Swaps in a nanobody against a Lactobacillales glutaredoxin, and what each did at the interface

The target is a glutaredoxin from Lactobacillales, and the sequence shown may be a single domain of it.

Target sequence: MNEKTLYFSSLCPDTVPFKAAMERLGVTAREVDITASMRNLKEFLRLRDNEAVFTPRKEQGMVGVPCLVYGGDYIFEVSDLEERFAN

Starting nanobody, numbered straight along the chain: QVQLVESGGGLVQAGGSLRLSCAASGITFSNYLMAWYRQDPGKQRALVARIGKSGRTVYDDSVKGRFTISRDNAKNTVHLQMNSLKPEDTAVYYCNADSPSDLFPYWGQGTQVTVSS

Structure prediction before any mutation:
Amino acid sequence: MNEKTLYFSSLCPDTVPFKAAMERLGVTAREVDITASMRNLKEFLRLRDNEAVFTPRKEQGMVGVPCLVYGGDYIFEVSDLEERFAN
Amino acid sequence: QVQLVESGGGLVQAGGSLRLSCAASGITFSNYLMAWYRQDPGKQRALVARIGKSGRTVYDDSVKGRFTISRDNAKNTVHLQMNSLKPEDTAVYYCNADSPSDLFPYWGQGTQVTVSS
């Protein structure tokens, strides 16, 4: 199983509240800024292009970040992050 | 050294029950999110049930009303009560322990559950 990995962009406004929630909850992850390099972008696109969980976001023209990936689970929303780790 | 040791798997007829147990050592158990995952051949492990530090539970839709996850922090154990078993519940079941600060979760070695018709 791969380690906890946060895919995000420093250019995405949703990044700030998502990372703040991770800090509040003490969540540690490998961080991959998809806008910092083509390597990082390609890593993310392998997931986005092959995992069905991204389909709703792709249909809405969304990139699909921030996204915490862990153990086959995908977390896109602060509320889901809190629900998973707060209790 | 962290260990998660599953027990309680086996062969059971459809409609029957099994109780899976997972004994944890080497962690501060009350700080961990505990879960059961299942794995079918050739597929990734899929969540069956999760229980948080405060006891809040989440279930896969296919097992709601039939399976119950519980934890005993005094004994460092997590359980999965599996009732009304169906042949499609046949899989290897894995215990999982996770904390926000760990980069990698801990896994048990798995226990086989086989449900015959």

The structures here are computed models, and every change in binding is a structure prediction model's verdict on its own interface, not a measurement.

The first candidate carried two swaps, R56A and P105D. R56, in CDR2, used its side chain to hydrogen bond to the backbone of the target's E83 and also formed a salt bridge with E83. P105, near the end of CDR3, had no lasting contact. Together the swaps were predicted to be helpful, so this candidate became the baseline. A56 touched nothing steadily, but D105 gained a backbone-to-backbone hydrogen bond with the target's N2, a side-chain hydrogen bond to N2's backbone, and contact with Y70. The binder's F104 and Y106 both reached M1, while R50 lost its salt bridge with D73. A likely reason is that aspartate offers a polar side chain where proline has none, though this pair alone can't show which swap helped.

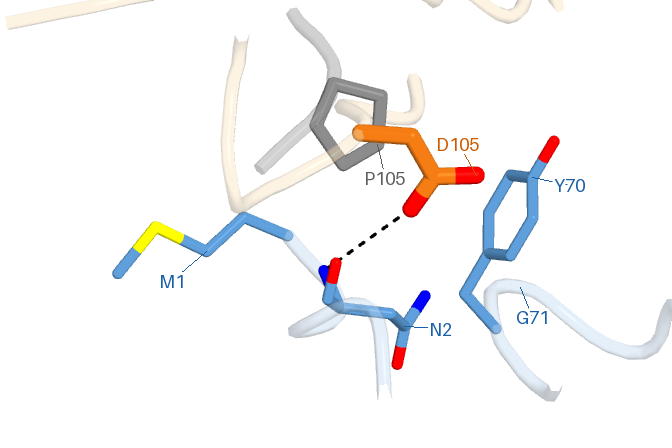
P105D in the binder, with the old side chain gray, the new one orange and the target's M1, N2, Y70 and G71 blue. These views use one predicted model apiece and draw its polar contacts as dashes; a bond that most other predictions lack is treated as absent in the text.

Next came D98V, at the start of CDR3. In the baseline, D98 made salt bridges with the target's K4 and R84, and it both hydrogen bonded to and leaned against Y70. The candidate ranked lower, and the baseline stayed. V98 kept only the contact with Y70. The backbones of P100 and S101 picked up hydrogen bonds to K4 and T28, but D105 lost its side-chain bond to N2's backbone and its contact with Y70. Probably the main cost was charge: valine has none to offer K4 and R84.

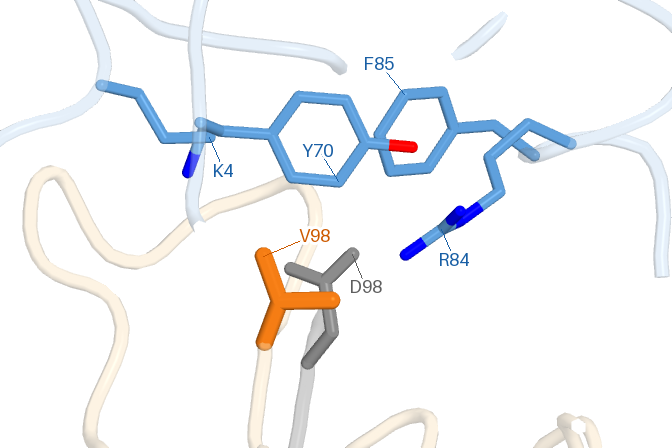
D98V in the binder, beside the target's K4, Y70, R84 and F85.

The P100I swap sits further into CDR3. P100 nestled against the target's V27 and F85 and shared a backbone-to-backbone hydrogen bond with T28. Computed binding went down sharply, so the baseline was unchanged. The model could not settle on a trustworthy placement for I100, which leaves no new contacts to read. Both residues are nonpolar, so a loss of greasiness doesn't explain the drop, and the contacts don't say what does.

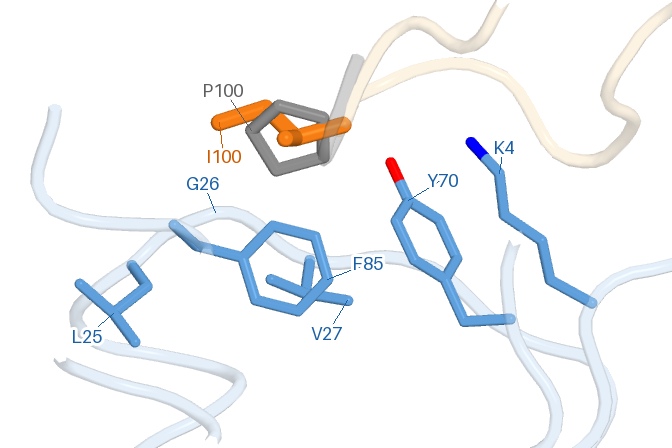
P100I in the binder, with the target's K4, L25, G26, V27, Y70 and F85.

L103I is a subtle-looking swap in the same loop. L103 rested on the target's E3, T28 and A29, and its backbone paired with that of K4. The candidate was predicted to be very harmful and was dropped. Again no reliable placement emerged. Isoleucine has the same size and greasiness as leucine but branches differently, so the fit here may be sensitive to side-chain shape. That is only an inference.

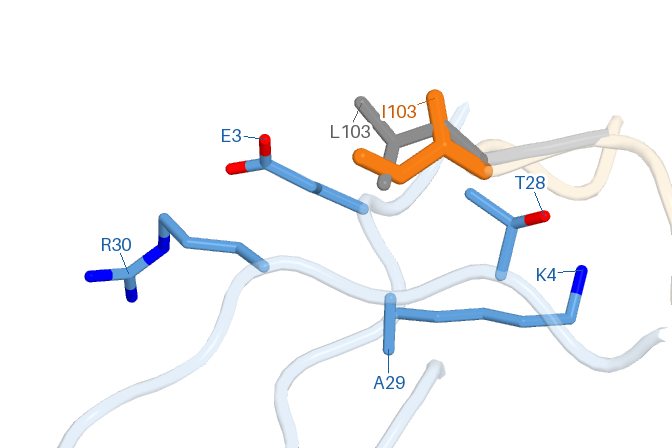
L103I in the binder, with the target's E3, K4, T28, A29 and R30.

S54N moved attention to CDR2, where S54 made a hydrogen bond to the target's N87. This swap was predicted to be harmless, ranking about level with the baseline, which was kept. N54 only grazed N87, but the neighboring K53 gained a backbone-to-backbone hydrogen bond with the same residue. One contact may have roughly made up for the other, since both side chains are small and polar.

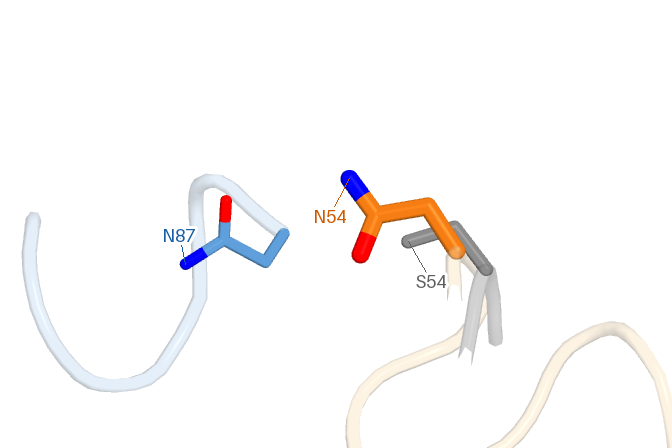
S54N in the binder, next to the target's N87.

Another candidate paired D98V with L103W. It put at risk both D98's contacts with K4, R84 and Y70 and L103's contacts with E3, K4, T28 and A29. It ranked far lower, and the baseline held. Neither new residue had a dependable placement. D98V alone had cost less than this, so the tryptophan probably added to the damage, perhaps because it is much bulkier than leucine. L103W was not tried by itself, so that stays unproven.

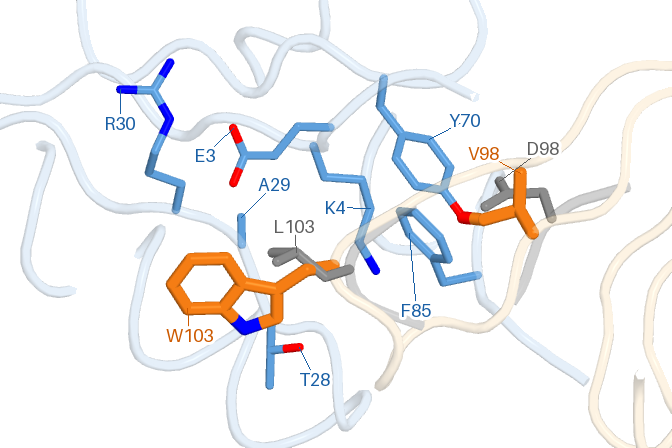
L103W and D98V in the binder, with the target's E3, K4, T28, A29, R30, Y70 and F85.

D105P came together with Y106E. D105 held N2 through backbone and side chain and touched Y70, while Y106 lay against M1. Computed binding went down, and the baseline stayed. P105 still touched Y70 but lost both hydrogen bonds to N2, and E106 had no steady partner. Proline lacks a polar side chain and glutamate lacks tyrosine's aromatic ring, so either swap could have contributed. The pair can't divide the blame.

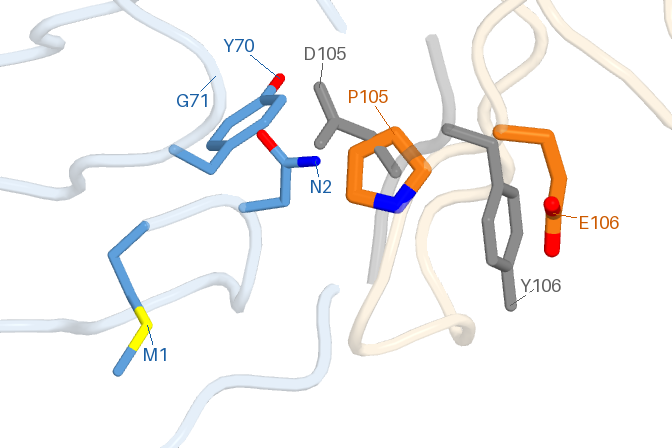
D105P and Y106E in the binder, with the target's M1, N2, Y70 and G71.

F104G removed a whole side chain from CDR3. F104 had been lying across the target's M1, N2 and E3. The candidate was predicted to be severely harmful and went no further. G104 could not be placed with confidence. The likely reason is simple: glycine has no side chain with which to replace the broad aromatic surface.

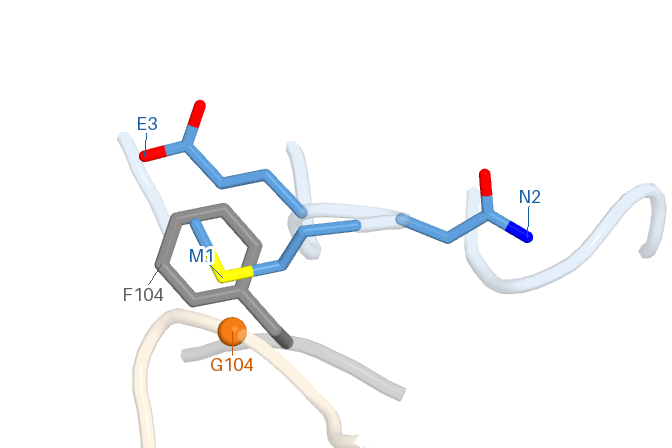
F104G in the binder, with the target's M1, N2 and E3.

L103E returned to the leucine that sits over E3, T28 and A29 and pairs with K4 through its backbone. It ranked far lower than the baseline, which was retained. No trustworthy position was found for E103. Glutamate swaps a greasy side chain for a negative charge, and the target's E3 is negative too, so repulsion and lost nonpolar contact are a reasonable guess.

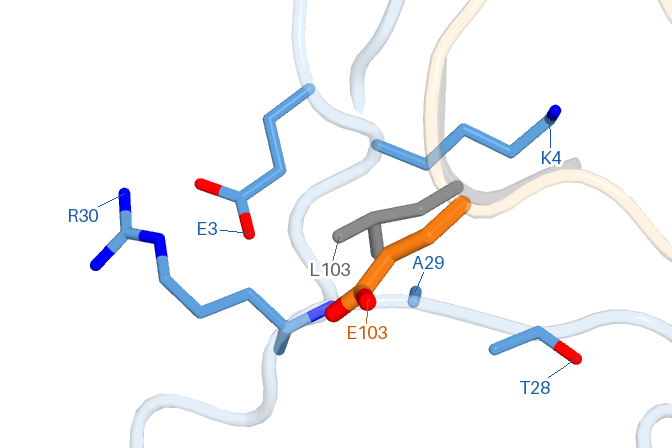
L103E in the binder, with the target's E3, K4, T28, A29 and R30.

The same L103E was then combined with S54N, which touched S54's hydrogen bond to N87 as well as the leucine's contacts. Computed binding fell steeply, and the baseline was unchanged. Neither new residue had a reliable placement. S54N alone had been about neutral and L103E alone very costly, so the glutamate is the likelier source of the trouble.

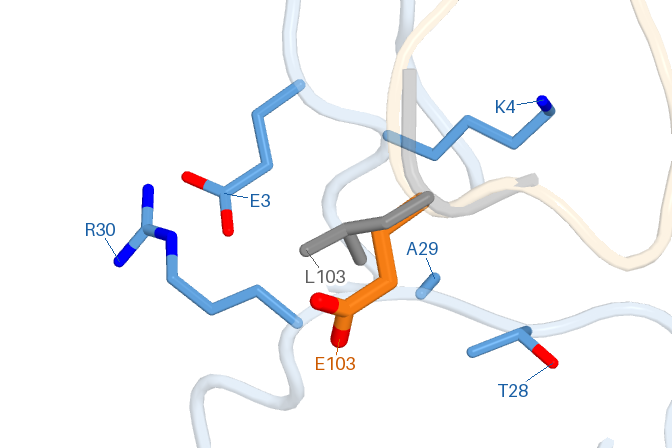
L103E in the binder, from the candidate that also carried S54N, with the target's E3, K4, T28, A29 and R30.

K53R is a swap between two positively charged residues in CDR2. K53 had no lasting contact in the baseline. The candidate ranked higher and became the new baseline. R53's side chain hydrogen bonded to the backbone of the target's F85, its backbone paired with that of N87, and it lay against N87 as well. S54 gained a backbone pairing with N87, and A56 touched N87 too. Charge is unchanged, so the gain probably comes from arginine's larger side chain, which has more hydrogen-bonding groups.

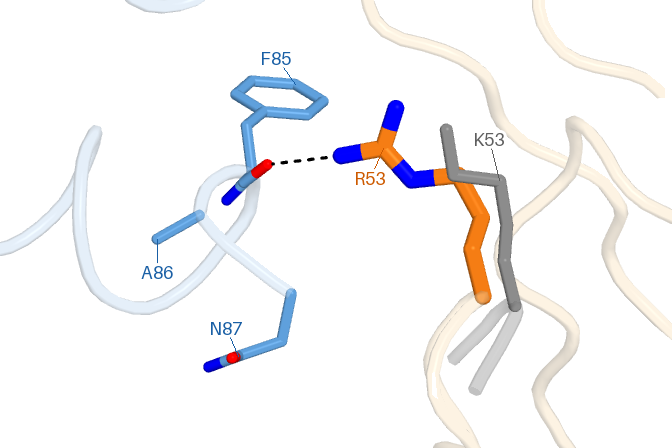
K53R in the binder, with the target's F85, A86 and N87.

The next candidate joined L33R, in CDR1, with R53Y. L33 had only brushed the target's R84 and F85, whereas R53 held F85 and N87 as just described. The pair was predicted to be harmful, so R53 and L33 stayed. R33 did hydrogen bond to R84's backbone and touch N87, but it also set a positive charge near R84's own. Y53 merely skimmed N87, and S54 and A56 lost their contacts there. Like charges at R84 and the loss of R53 are both plausible causes, and the pair doesn't separate them.

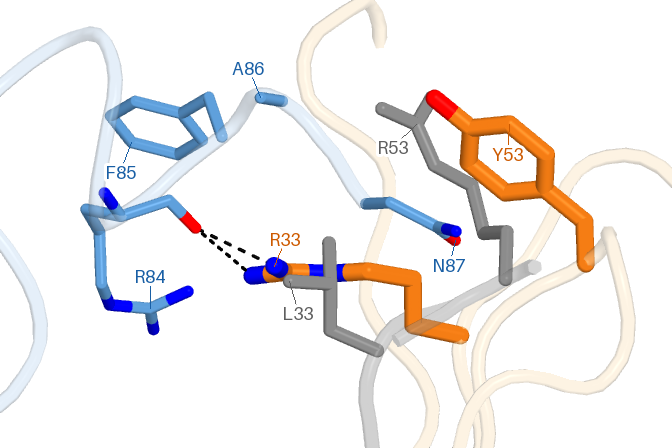
L33R and R53Y in the binder, with the target's R84, F85, A86 and N87.

S54L and D98R came next. S54 was now pairing with N87 through its backbone, and D98 still had its salt bridges with K4 and R84 and its contacts with Y70. Computed binding dropped heavily, and the baseline stood. Neither new side chain was placed reliably. R98 would put a positive charge where the target is already positive, which probably hurt. S54L was never tested apart from it, so its share is unknown.

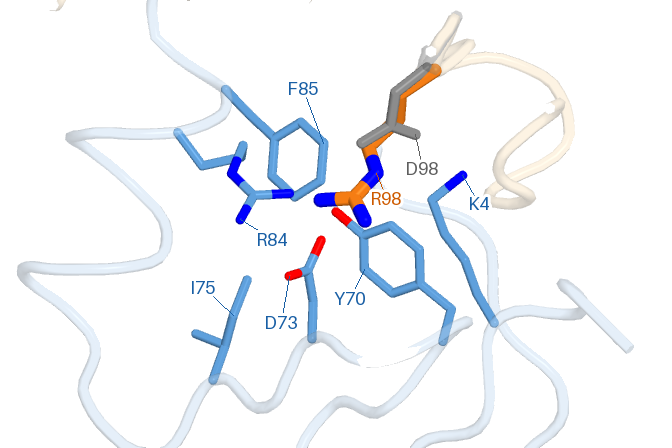
D98R in the binder, laid onto the earlier design's pose, with the target's K4, Y70, D73, I75, R84 and F85.

A56R put back the arginine that the starting design had. In the baseline, A56 only touched N87. The candidate was predicted to be helpful and became the baseline. R56 again made a salt bridge with E83 and a side-chain hydrogen bond to its backbone. S54's side chain now bonded to N87's backbone, though R53 no longer lay against N87. Opposite charges at R56 and E83 are the natural explanation. This also suggests that the first candidate improved because of D105 rather than the loss of R56.

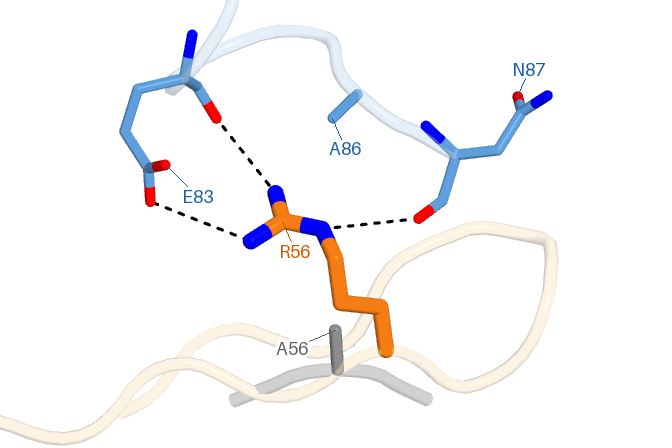
A56R in the binder, with the target's E83, A86 and N87.

R53D reversed the charge at position 53, where R53's side chain was hydrogen bonding to F85's backbone and R53 also bonded to N87. The candidate ranked far lower, and the baseline was kept. D53 only grazed N87, and D98 lost its contact with Y70, although S101 gained a backbone pairing with G26. Aspartate is much shorter than arginine, so it probably can't replace the hold on F85.

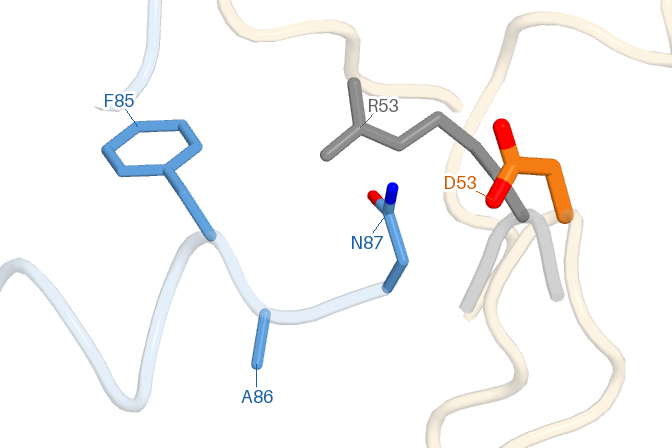
R53D in the binder, with the target's F85, A86 and N87.

P100I was then tried again, now on the improved baseline, where P100 still sat against V27 and F85 and paired with T28. It was once more predicted to be very harmful, and the baseline remained. I100 again had no dependable placement, so the contacts can't explain the result, but the penalty held in both backgrounds.

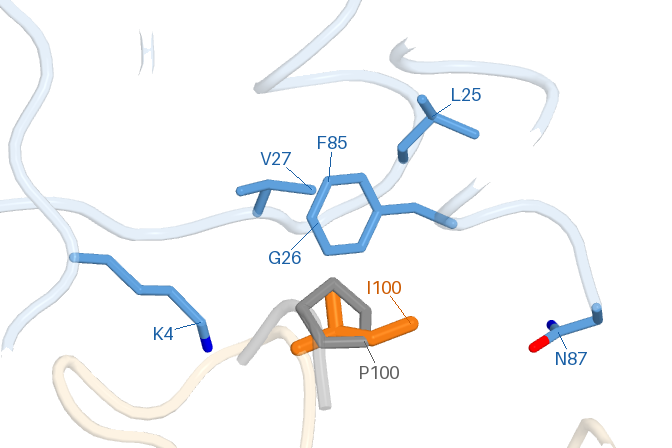
P100I in the binder, with the target's K4, L25, G26, V27, F85 and N87.

The best design overall is therefore the one that A56R produced. It differs from the start by K53R and P105D, and its computed binding is far higher than the starting design's.

Final nanobody: QVQLVESGGGLVQAGGSLRLSCAASGITFSNYLMAWYRQDPGKQRALVARIGRSGRTVYDDSVKGRFTISRDNAKNTVHLQMNSLKPEDTAVYYCNADSPSDLFDYWGQGTQVTVSS

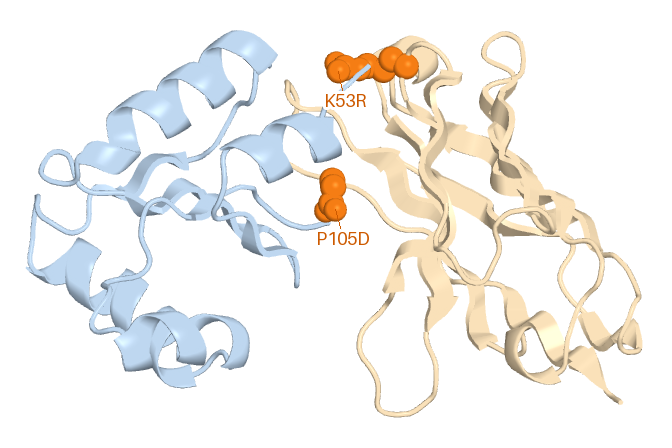
The whole final complex, with the target pale blue, the binder pale orange and the side chains that differ from the start shown as orange spheres.

As for what this target wants, the predictions favor a binder that holds it with CDR3 and clamps its far end with CDR2. In CDR3, keep an acid at 98 to face K4: losing the charge was costly, and the one candidate with a positive charge there fared far worse, though it also carried S54L. Keep proline at 100 and leucine at 103. Isoleucine failed at both, glutamate failed at 103, and tryptophan did badly there alongside D98V, so being greasy is not enough. Position 104 needs a real side chain, and phenylalanine suits M1, N2 and E3. Aspartate at 105 looks favorable for N2, and Y106 adds contact with M1, but both were only tested in company.

In CDR2, arginine is favored at 53, where it reaches F85's backbone and N87. Lysine ranked lower and aspartate far lower, while tyrosine was tried only with L33R. Arginine at 56 suits the acidic E83. Position 54 tolerates serine or asparagine, with leucine unresolved. Above all, avoid adding positive charge near K4 and R84, and avoid trading away the snug nonpolar contacts in the middle of CDR3.